# Designing a minibinder against a Clostridium lasso peptide biosynthesis B2 protein

The target is the lasso peptide biosynthesis B2 protein from Clostridium.

Target sequence: MKKFRVVILSLINIFILDIELRINKFKDVIGKYCDKYEKAETKVYWNCSEDEKVKLQEELDRTIIAIENASELYPFNAKCLHRTLIGYKFLRNKYHIPVKFVIGVKKFPFDSHAWLKWTDEFGGKNVFESEENTNKYQIIIDSSTYRNGVNL

Starting binder sequence: MKEESEEESKKMLEEAEELFKEFKKAIKNNEEPSDEKGQELADILIEFAKNGAKKELEYFIDYLIYFIIYAR

The two are predicted to dock like this:
């Protein structure tokens, strides 16, 4: 019952984000997400017992699955950016899980990709994708440093 | 000396703008940009990121949407 609600919420958020990306500048949408969700409280995760961390991992896994299911149901080609930004919003804002989003580019062939990582203090590993699939990209945007002016 | 550094930065921005104009034209025509032009774009973006040229990076990331949303 509750997993069905998260799929619907994901669809609504993908639709709103798709509209925002079409009518606003990309940099402004990215900045808005950083401004709203990078500052979300994640210190609760540090204080969780091992049992609480297991429950949070289950919520993370269900949330990721719900976002992926919503992306497949979405009729207008939900892309890596949609999943990444919605996951960033949900995991940080609702579950207080310390994730960041990154955007990278590669040269051969030229391509751009967005994905989620755990913050560096928690190992910096990918949330959605295998490390092999993303290690070919050079990260140019990192949500944890985007507004602070710190070099990558 | 300072004028040379500013002139080089201006030249790099102009080159990046010309490159993005080519990508916009290609996307409008349902064409893929050449691999060479894509590689040049990647080099420019990586250089901006490495050097902390955040304002330049923010100015040009609006064109990444063509590869994240519209080309794929």
């Amino acid at each position: 019952m509750k997993k069905f609600r998260v799929v619907i919420l994901s669809l609504i958020n993908i639709f709103i984000l798709d509209i925002e990306l079409r009518i606003n500048k990309f940099k402004d949408v990215i900045g808005k997400y950083c401004d709203k969700y990078e500052k979300a409280e994640t210190k609760v995760y540090w204080n969780c017992s091992e049992d609480e961390k297991v429950k949070l991992q289950e919520e993370l896994d269900r949330t990721i699955i719900a976002i992926e299911n919503a992306s497949e149901l979405y009729p207008f080609n939900a892309k890596c950016l949609h999943r990444t930004l919605i996951g960033y919003k949900f995991l940080r804002n609702k579950y207080h899980i310390p994730v960041k989003f990154v955007i990278g580019v590669k040269k051969f062939p030229f391509d751009s990709h967005a994905w989620l990582k755990w913050t560096d203090e928690f190992g910096g590993k990918n949330v959605f994708e295998s490390e092999e699939n993303t290690n070919k990209y050079q990260i140019i945007i990192d949500s944890s440093t985007y507004r602070n002016g710190v070099n990558l | 000396m300072k004028e040379e550094s500013e002139e080089e930065s201006k030249k790099m921005l102009e080159e990046a703008e010309e490159l993005f104009k080519e990508f916009k034209k290609a996307i409008k025509n349902n064409e893929e940009p050449s691999d060479e032009k894509g590689q040049e774009l990647a080099d420019i973006l990586i250089e901006f990121a490495k050097n902390g040229a955040k304002k330049e990076l923010e100015y040009f990331i609006d064109y990444l949407i063509y590869f994240i949303i519209y080309a794929r």

Every structure and effect on binding described here is a computed estimate, not a measurement.

## Round 1: D35E

Asp35, in the binder's second helix, only grazes the target's Pro109. Provided D35E is present, the binder's hold on the target is predicted to tighten greatly.

Glu35 rests against Pro109, probably because its extra methylene extends its reach while preserving the charge. This small contact does not fully explain so large a gain, especially as packing on the target's Ile140 and Tyr146 diminishes. The variant becomes the parent, the design on which further mutations are made.

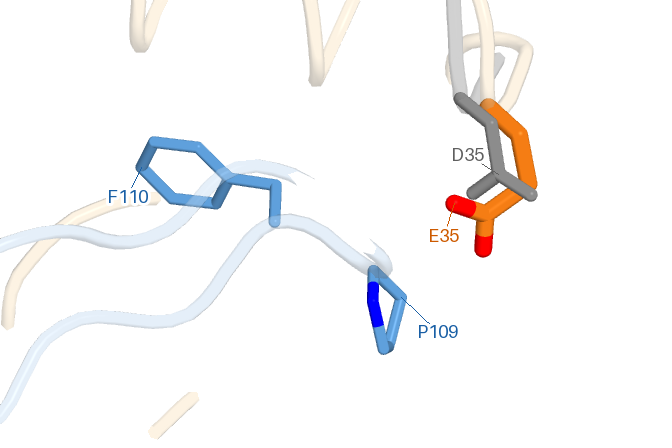
D35E beside Pro109 and Phe110, with the old side chain in gray, the new one in orange and target residues in blue. Only one of the repeated predictions is pictured each time, with dashes for its possible hydrogen bonds; some don't hold up in repeat predictions, and the text doesn't count them.

## Round 2: K54M

Lys54, in the binder's third helix, lies against the target's Tyr146 and hydrogen-bonds to its backbone, close to the like-charged Arg147. Predicted affinity for the K54M variant goes down.

Met54 packs on the target's Tyr146 and Val150 but cannot donate the hydrogen bond. Removing the repulsion apparently does not make up for losing the lysine's polar tip. The parent is retained.

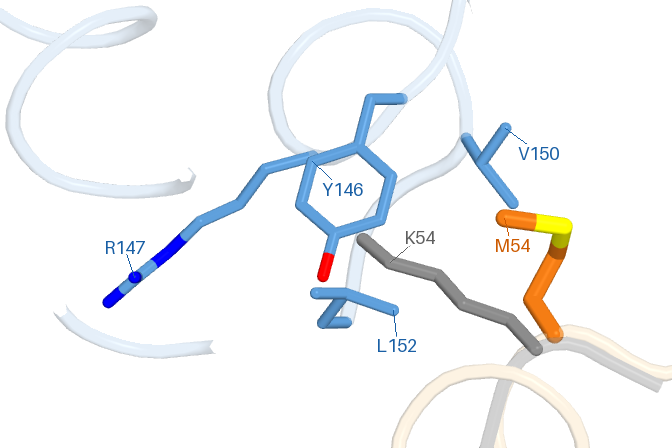
K54M with the target's Tyr146, Arg147, Val150 and Leu152.

## Round 3: G38P/A42Y/K50R/E58F

In the binder's second helix, Gly38 brushes the target's Phe110, Ala42 sits against Lys107 and Phe110, and Lys50 has no consistent partner. The third helix's Glu58 touches the target's Lys27 and hydrogen-bonds to Tyr146. Modelling G38P/A42Y/K50R/E58F suggests much poorer binding.

No reliable bound arrangement emerges. Proline may distort the helix, tyrosine may crowd a space suited to alanine, and phenylalanine cannot keep the hydrogen bond, but these effects cannot be separated. The set is discarded.

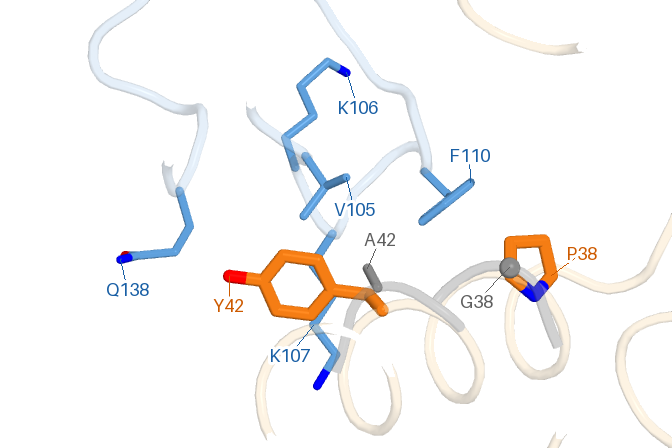
A42Y and G38P near the target's Val105, Lys107, Phe110 and Gln138.

## Round 4: Q39E

The binder's Gln39, in the second helix, lies against the target's Lys107 and Phe108. For Q39E, the computed verdict on binding is unfavorable.

Glu39 keeps only Phe108, and the binder's Asp43 also stops packing on Lys107. An acid near a lysine looks attractive, but Asp43 already pairs with that lysine, and a second negative charge may disturb the arrangement. Gln39 stays.

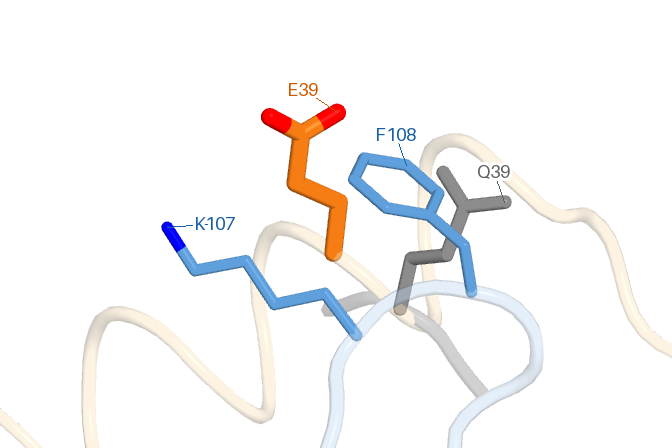
Q39E with the target's Lys107 and Phe108.

## Round 5: G38Q

The binder's Gly38, which has no side chain, makes only glancing contact with the target's Phe110. The G38Q mutant is classed, by prediction, as strongly affinity-reducing.

Gln38 does pack on Phe110, so the contacts alone do not explain the result. Glycine may leave room for the ring to settle against the helix, which would also fit the outcome of the set containing G38P. Gly38 stays.

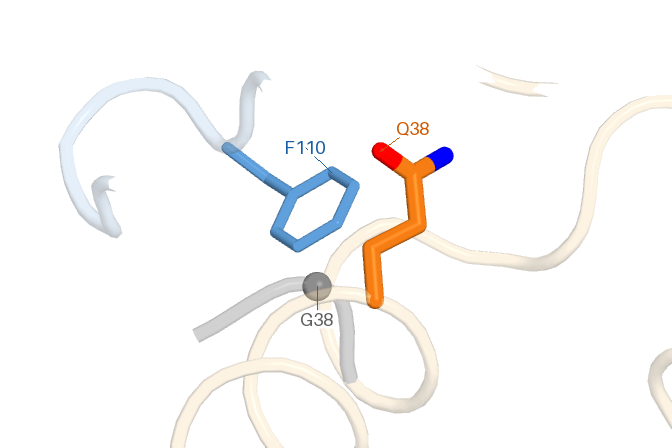
G38Q beside the target's Phe110.

## Round 6: P33Q

Pro33 lies in the loop before the binder's second helix and has no lasting contact with the target. With P33Q present, the binder's hold is expected to tighten.

Gln33 has no steady partner either. Farther away, the binder's Ile65 gains the target's Ile30 and Leu81, and the binder's Tyr66 meets the target's Phe26 as Ile61 leaves it. The benefit is probably indirect, with a freer loop letting the helices seat differently. This variant is the new parent.

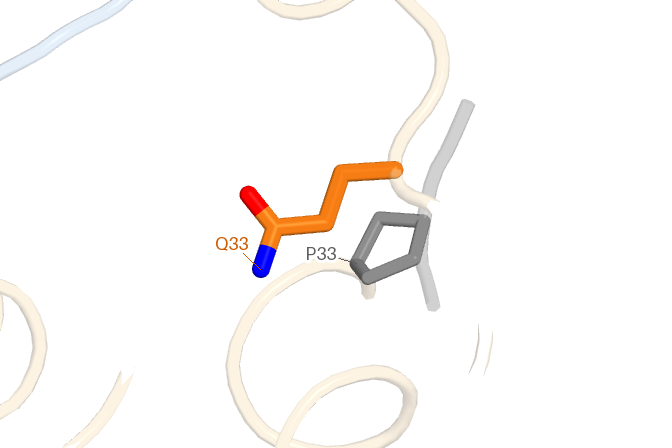
P33Q, with no target residue near enough to be drawn.

## Round 7: I61L

Ile61, in the binder's third helix, packs on the target's Lys27, Ile141 and Tyr146. Predicted affinity for the I61L variant stays about the same.

Leu61 keeps Lys27 and Ile141 and trades Tyr146 for Phe26. The site seems to accept either branching pattern in a hydrophobic side chain of this size. The parent is unchanged.

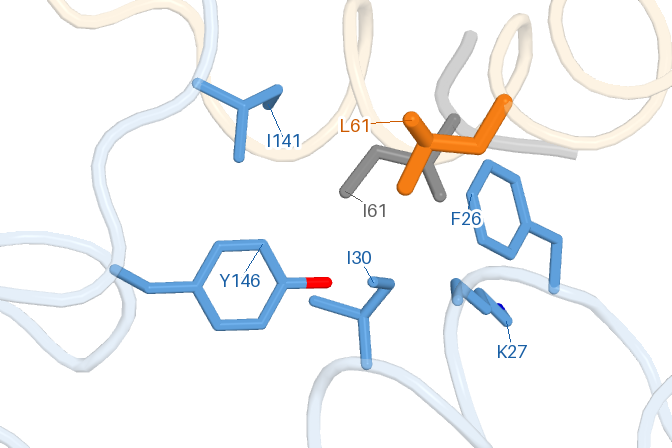
I61L among the target's Phe26, Lys27, Ile30, Ile141 and Tyr146.

## Round 8: I65K

One helical turn along, the binder's Ile65 sits against the target's Phe26, Ile30 and Leu81. Modelling I65K points to far poorer binding.

Lys65 touches the target's Leu21 and Phe26 and hydrogen-bonds to the backbone of Leu21 and Asn24, but leaves Ile30 and Leu81. The new bonds probably cannot repay the cost of vacating a hydrophobic patch and bringing a charge beside it. Ile65 stays.

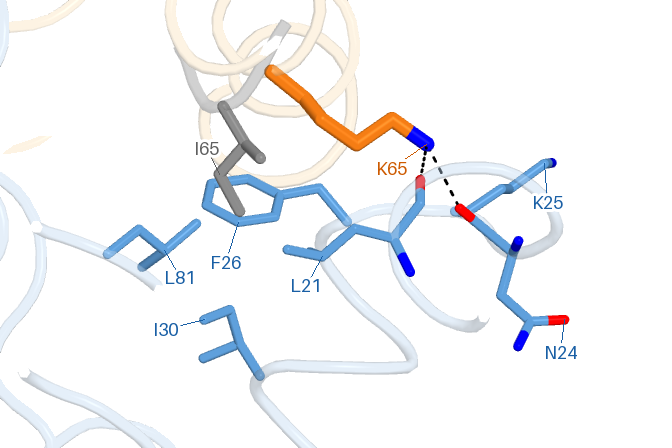
I65K with the target's Leu21, Asn24, Phe26, Ile30 and Leu81.

## Round 9: L41A

Leu41, in the binder's second helix, packs on the target's Phe110. Looking at L41A, the predicted effect on binding is unfavorable.

Ala41 makes no consistent target contact. The binder's Glu35 picks up packing and a backbone hydrogen bond at Phe110, but these apparently cannot replace leucine's nonpolar cover over the ring. The mutation is dropped.

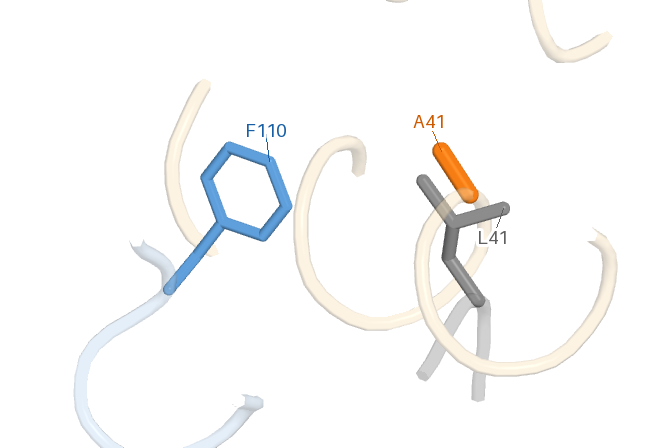
L41A beside the target's Phe110.

## Round 10: L64I

The binder's Leu64, in the third helix, rests on Ile140 in a target strand. Prediction places the L64I mutant in the affinity-neutral class.

Ile64 keeps that contact, as is plausible for an isomer of equal size and similar hydrophobicity. Contacts added elsewhere, including the binder's Leu45 on the target's Val105, bring no clear benefit. The parent stands.

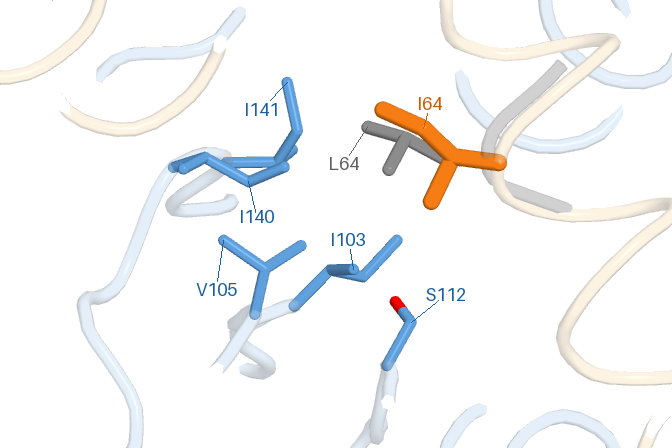
L64I with the target's Ile103, Val105, Ser112, Ile140 and Ile141.

## Round 11: L45M/A49S/I61F/L64I

The binder's Leu45, Ala49 and Leu64 all converge on the target's Ile140, while the binder's Ile61 touches Lys27, Ile141 and Tyr146. Provided L45M/A49S/I61F/L64I is present, the modelled hold on the target loosens.

Ser49 hydrogen-bonds to the Ile140 backbone and Phe61 adds the target's Phe26, but Met45 and Ile64 now only skim the surface. Looser hydrophobic packing around Ile140 is a plausible cause, though no single mutation can be blamed from this round. The set is not kept.

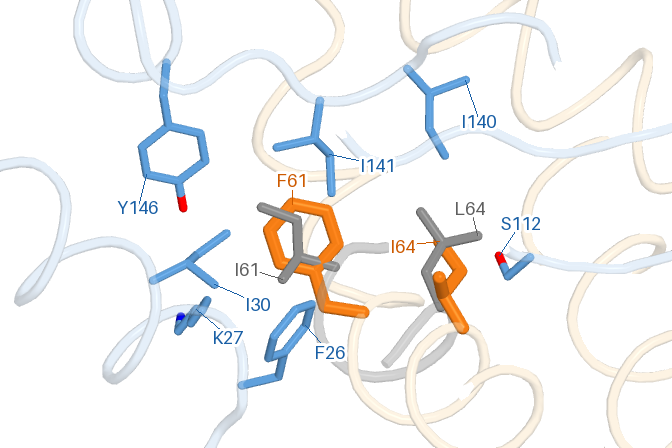
I61F and L64I near the target's Phe26, Lys27, Ile140, Ile141 and Tyr146.

## Round 12: F23I/Q39Y/L57F/L64K

Phe23, in the binder's first helix, packs on the target's Phe110. The binder's Gln39 touches Lys107 and Phe108, and its Leu57 and Leu64 both meet Ile140. Predicted affinity for the F23I/Q39Y/L57F/L64K variant falls.

The binder shifts on the target. Ile23 and Tyr39 keep their partners, but Phe57 hardly reaches Ile140, Lys64 has no stable contact, and the binder's Ile65 loses the target's Phe26 and Ile30. Together the mutations seem to unseat the third helix. The parent remains.

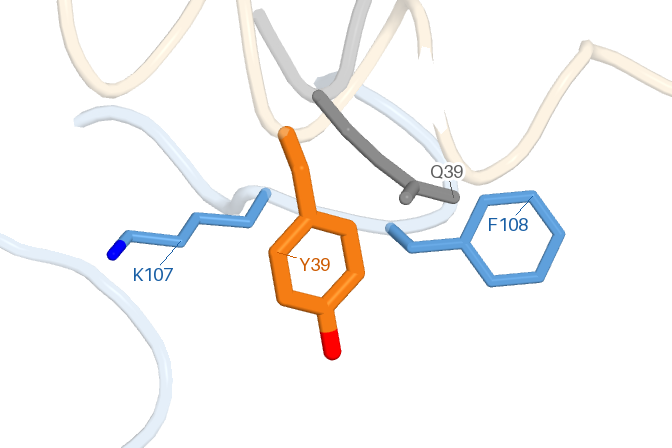
Q39Y with the target's Lys107 and Phe108.

## Round 13: L45M

The binder's Leu45, in the second helix, lies against the target's Ile140. Modelling L45M alone suggests poorer binding.

Met45 packs on the target's Val105 instead, and the binder's Leu41 loses the target's Phe110. Branched leucine may fill this space better than flexible methionine does, which could also account for part of the loss in round 11. Leu45 stays.

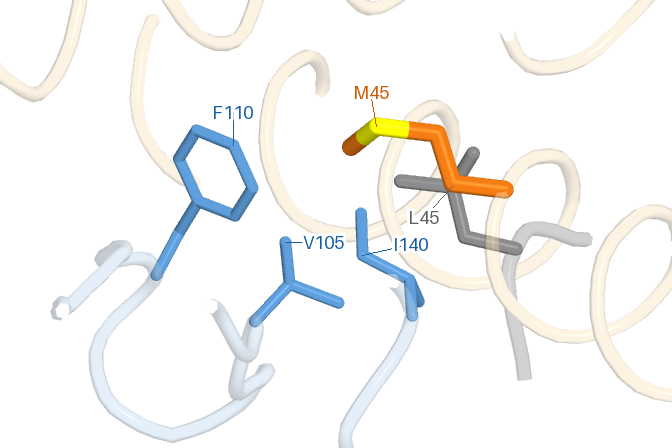
L45M among the target's Val105, Phe110 and Ile140.

## Round 14: I61M

The binder's Ile61 still contacts the target's Lys27, Ile141 and Tyr146. For I61M, the computed verdict on binding is neutral.

Met61 gives up Tyr146 and reaches the target's Phe26 and Ile30, while the binder's Leu57 slips off Ile140. As with leucine here, gains and losses appear to balance. The parent keeps Ile61.

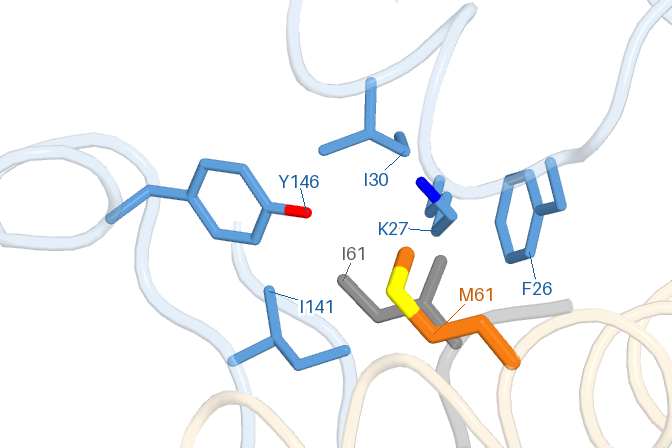
I61M with the target's Phe26, Lys27, Ile30, Ile141 and Tyr146.

## Round 15: D43L/I46D/K54H/L64Y

The binder's Asp43 forms a salt bridge with the target's Lys107, and its Ile46 packs on Val105, Lys107 and Gln138. In this parent, Lys54 only grazes the target's Thr145 and Val150, while Leu64 rests on Ile140. The D43L/I46D/K54H/L64Y mutant is predicted to be strongly affinity-reducing.

The complex can no longer be modelled with confidence. Removing a salt bridge, charging a packing position and enlarging residue 64 could each contribute. None of the mutations is carried forward.

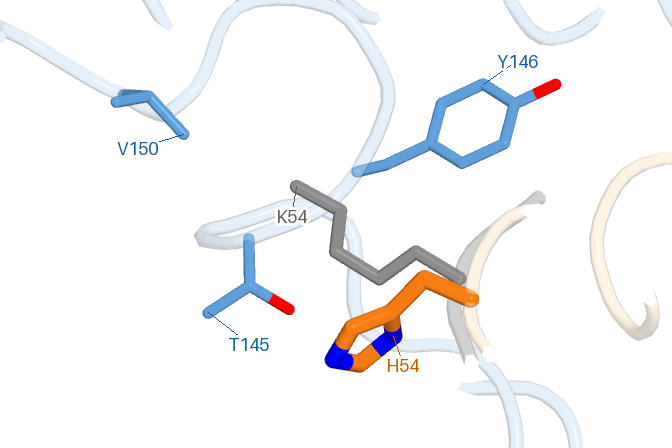
K54H, with the variant laid onto the parent's pose, near the target's Thr145, Tyr146 and Val150.

## Round 16: I65S

The binder's Ile65 spans the target's Phe26, Ile30 and Leu81. With I65S present, the binder's hold is expected to loosen.

Ser65 reaches only Phe26. Small serine and long lysine both abandon Ile30 and Leu81, suggesting that this site needs nonpolar bulk. The parent is retained.

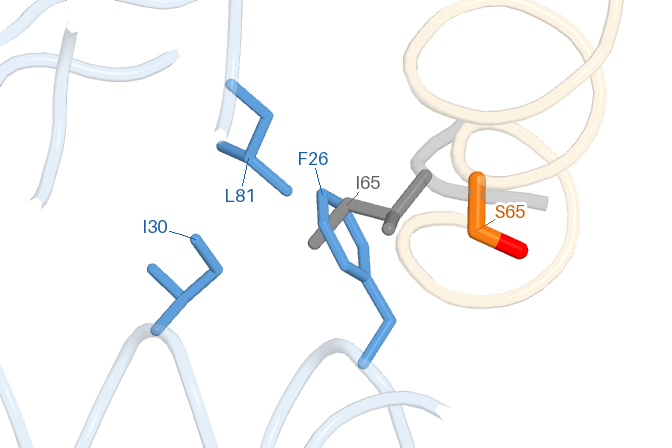
I65S with the target's Phe26, Ile30 and Leu81.

## Round 17: E58D/L64I/I68M/I69M

All of these positions lie in the binder's third helix. Glu58 packs on the target's Tyr146, Leu64 on Ile140, Ile68 on Ser112 and His113, and Ile69 on Phe26. Predicted affinity for the E58D/L64I/I68M/I69M variant goes up.

Asp58 forms a salt bridge with the target's Lys27 and a hydrogen bond with Tyr146. Ile64 keeps Ile140 and makes a backbone hydrogen bond to Ser112. Both methionines retain the old partners, with Met68 adding the target's Cys80, Ile103 and Ala114, and Met69 adding Lys79 and His82.

The longer, unbranched side chains probably reach surface that isoleucine cannot, while aspartate may place its charge better. L64I alone is predicted to be neutral, and the others are not tested singly, so the credit belongs to the set. The variant becomes the parent.

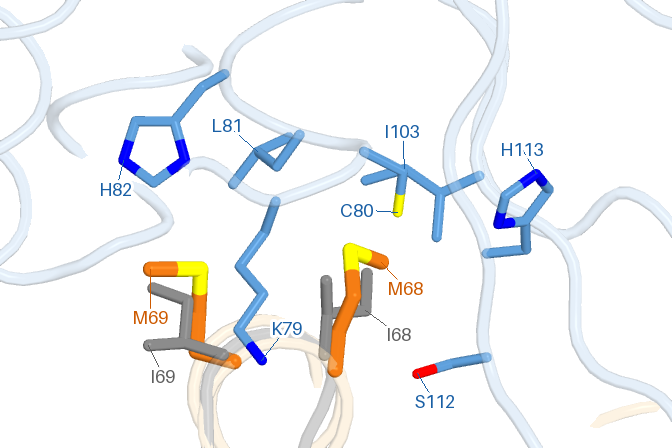
I68M and I69M near the target's Lys79, Cys80, His82, Ile103, Ser112 and His113.

## What the predictions favor against this target

The best design is the round 17 variant, which carries P33Q/D35E/E58D/L64I/I68M/I69M. It has a confidently modelled interface and is predicted to bind far better than the starting design.

Final binder sequence: MKEESEEESKKMLEEAEELFKEFKKAIKNNEEQSEEKGQELADILIEFAKNGAKKELDYFIDYIIYFMMYAR

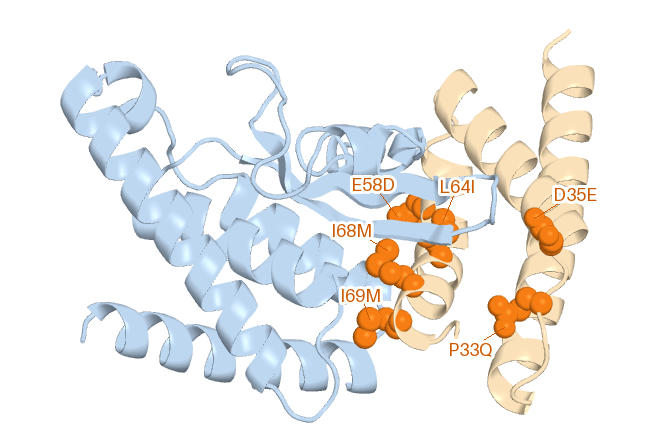
The final complex, with the target in pale blue, the binder in pale orange and side chains that differ from the start as orange spheres.

The predictions favor a largely hydrophobic third helix. Binder position 65 needs nonpolar bulk against the target's Phe26, Ile30 and Leu81, while position 61 accepts isoleucine, leucine or methionine. Binder Leu57 and either leucine or isoleucine at 64 cover the target's Ile140. Methionines at 68 and 69, favored as part of a set, extend the interface toward the target's Cys80 and His82.

The target's Phe110 is a second focus, surrounded by the binder's Phe23, Leu41, Ala42, Leu45 and Phe67. Nearby, the predictions prefer glycine at binder position 38, glutamine at 39, and Gln33 and Glu35, although neither of the last two keeps a steady contact in the final model.

Charged groups complete the modelled interface. The binder's Asp43, Asp58 and Arg72 pair with the target's Lys107, Lys27 and Asp111, respectively, and binder Asp62 hydrogen-bonds to the backbone of Phe26 and Lys27.

In the binder, the predictions argue against polar residues at 65, added bulk at 38, alanine at 41, an acid at 39, and methionine at 45 or 54. They favor preserving the hydrophobic fit, since a new hydrogen bond often fails to compensate when that packing is lost.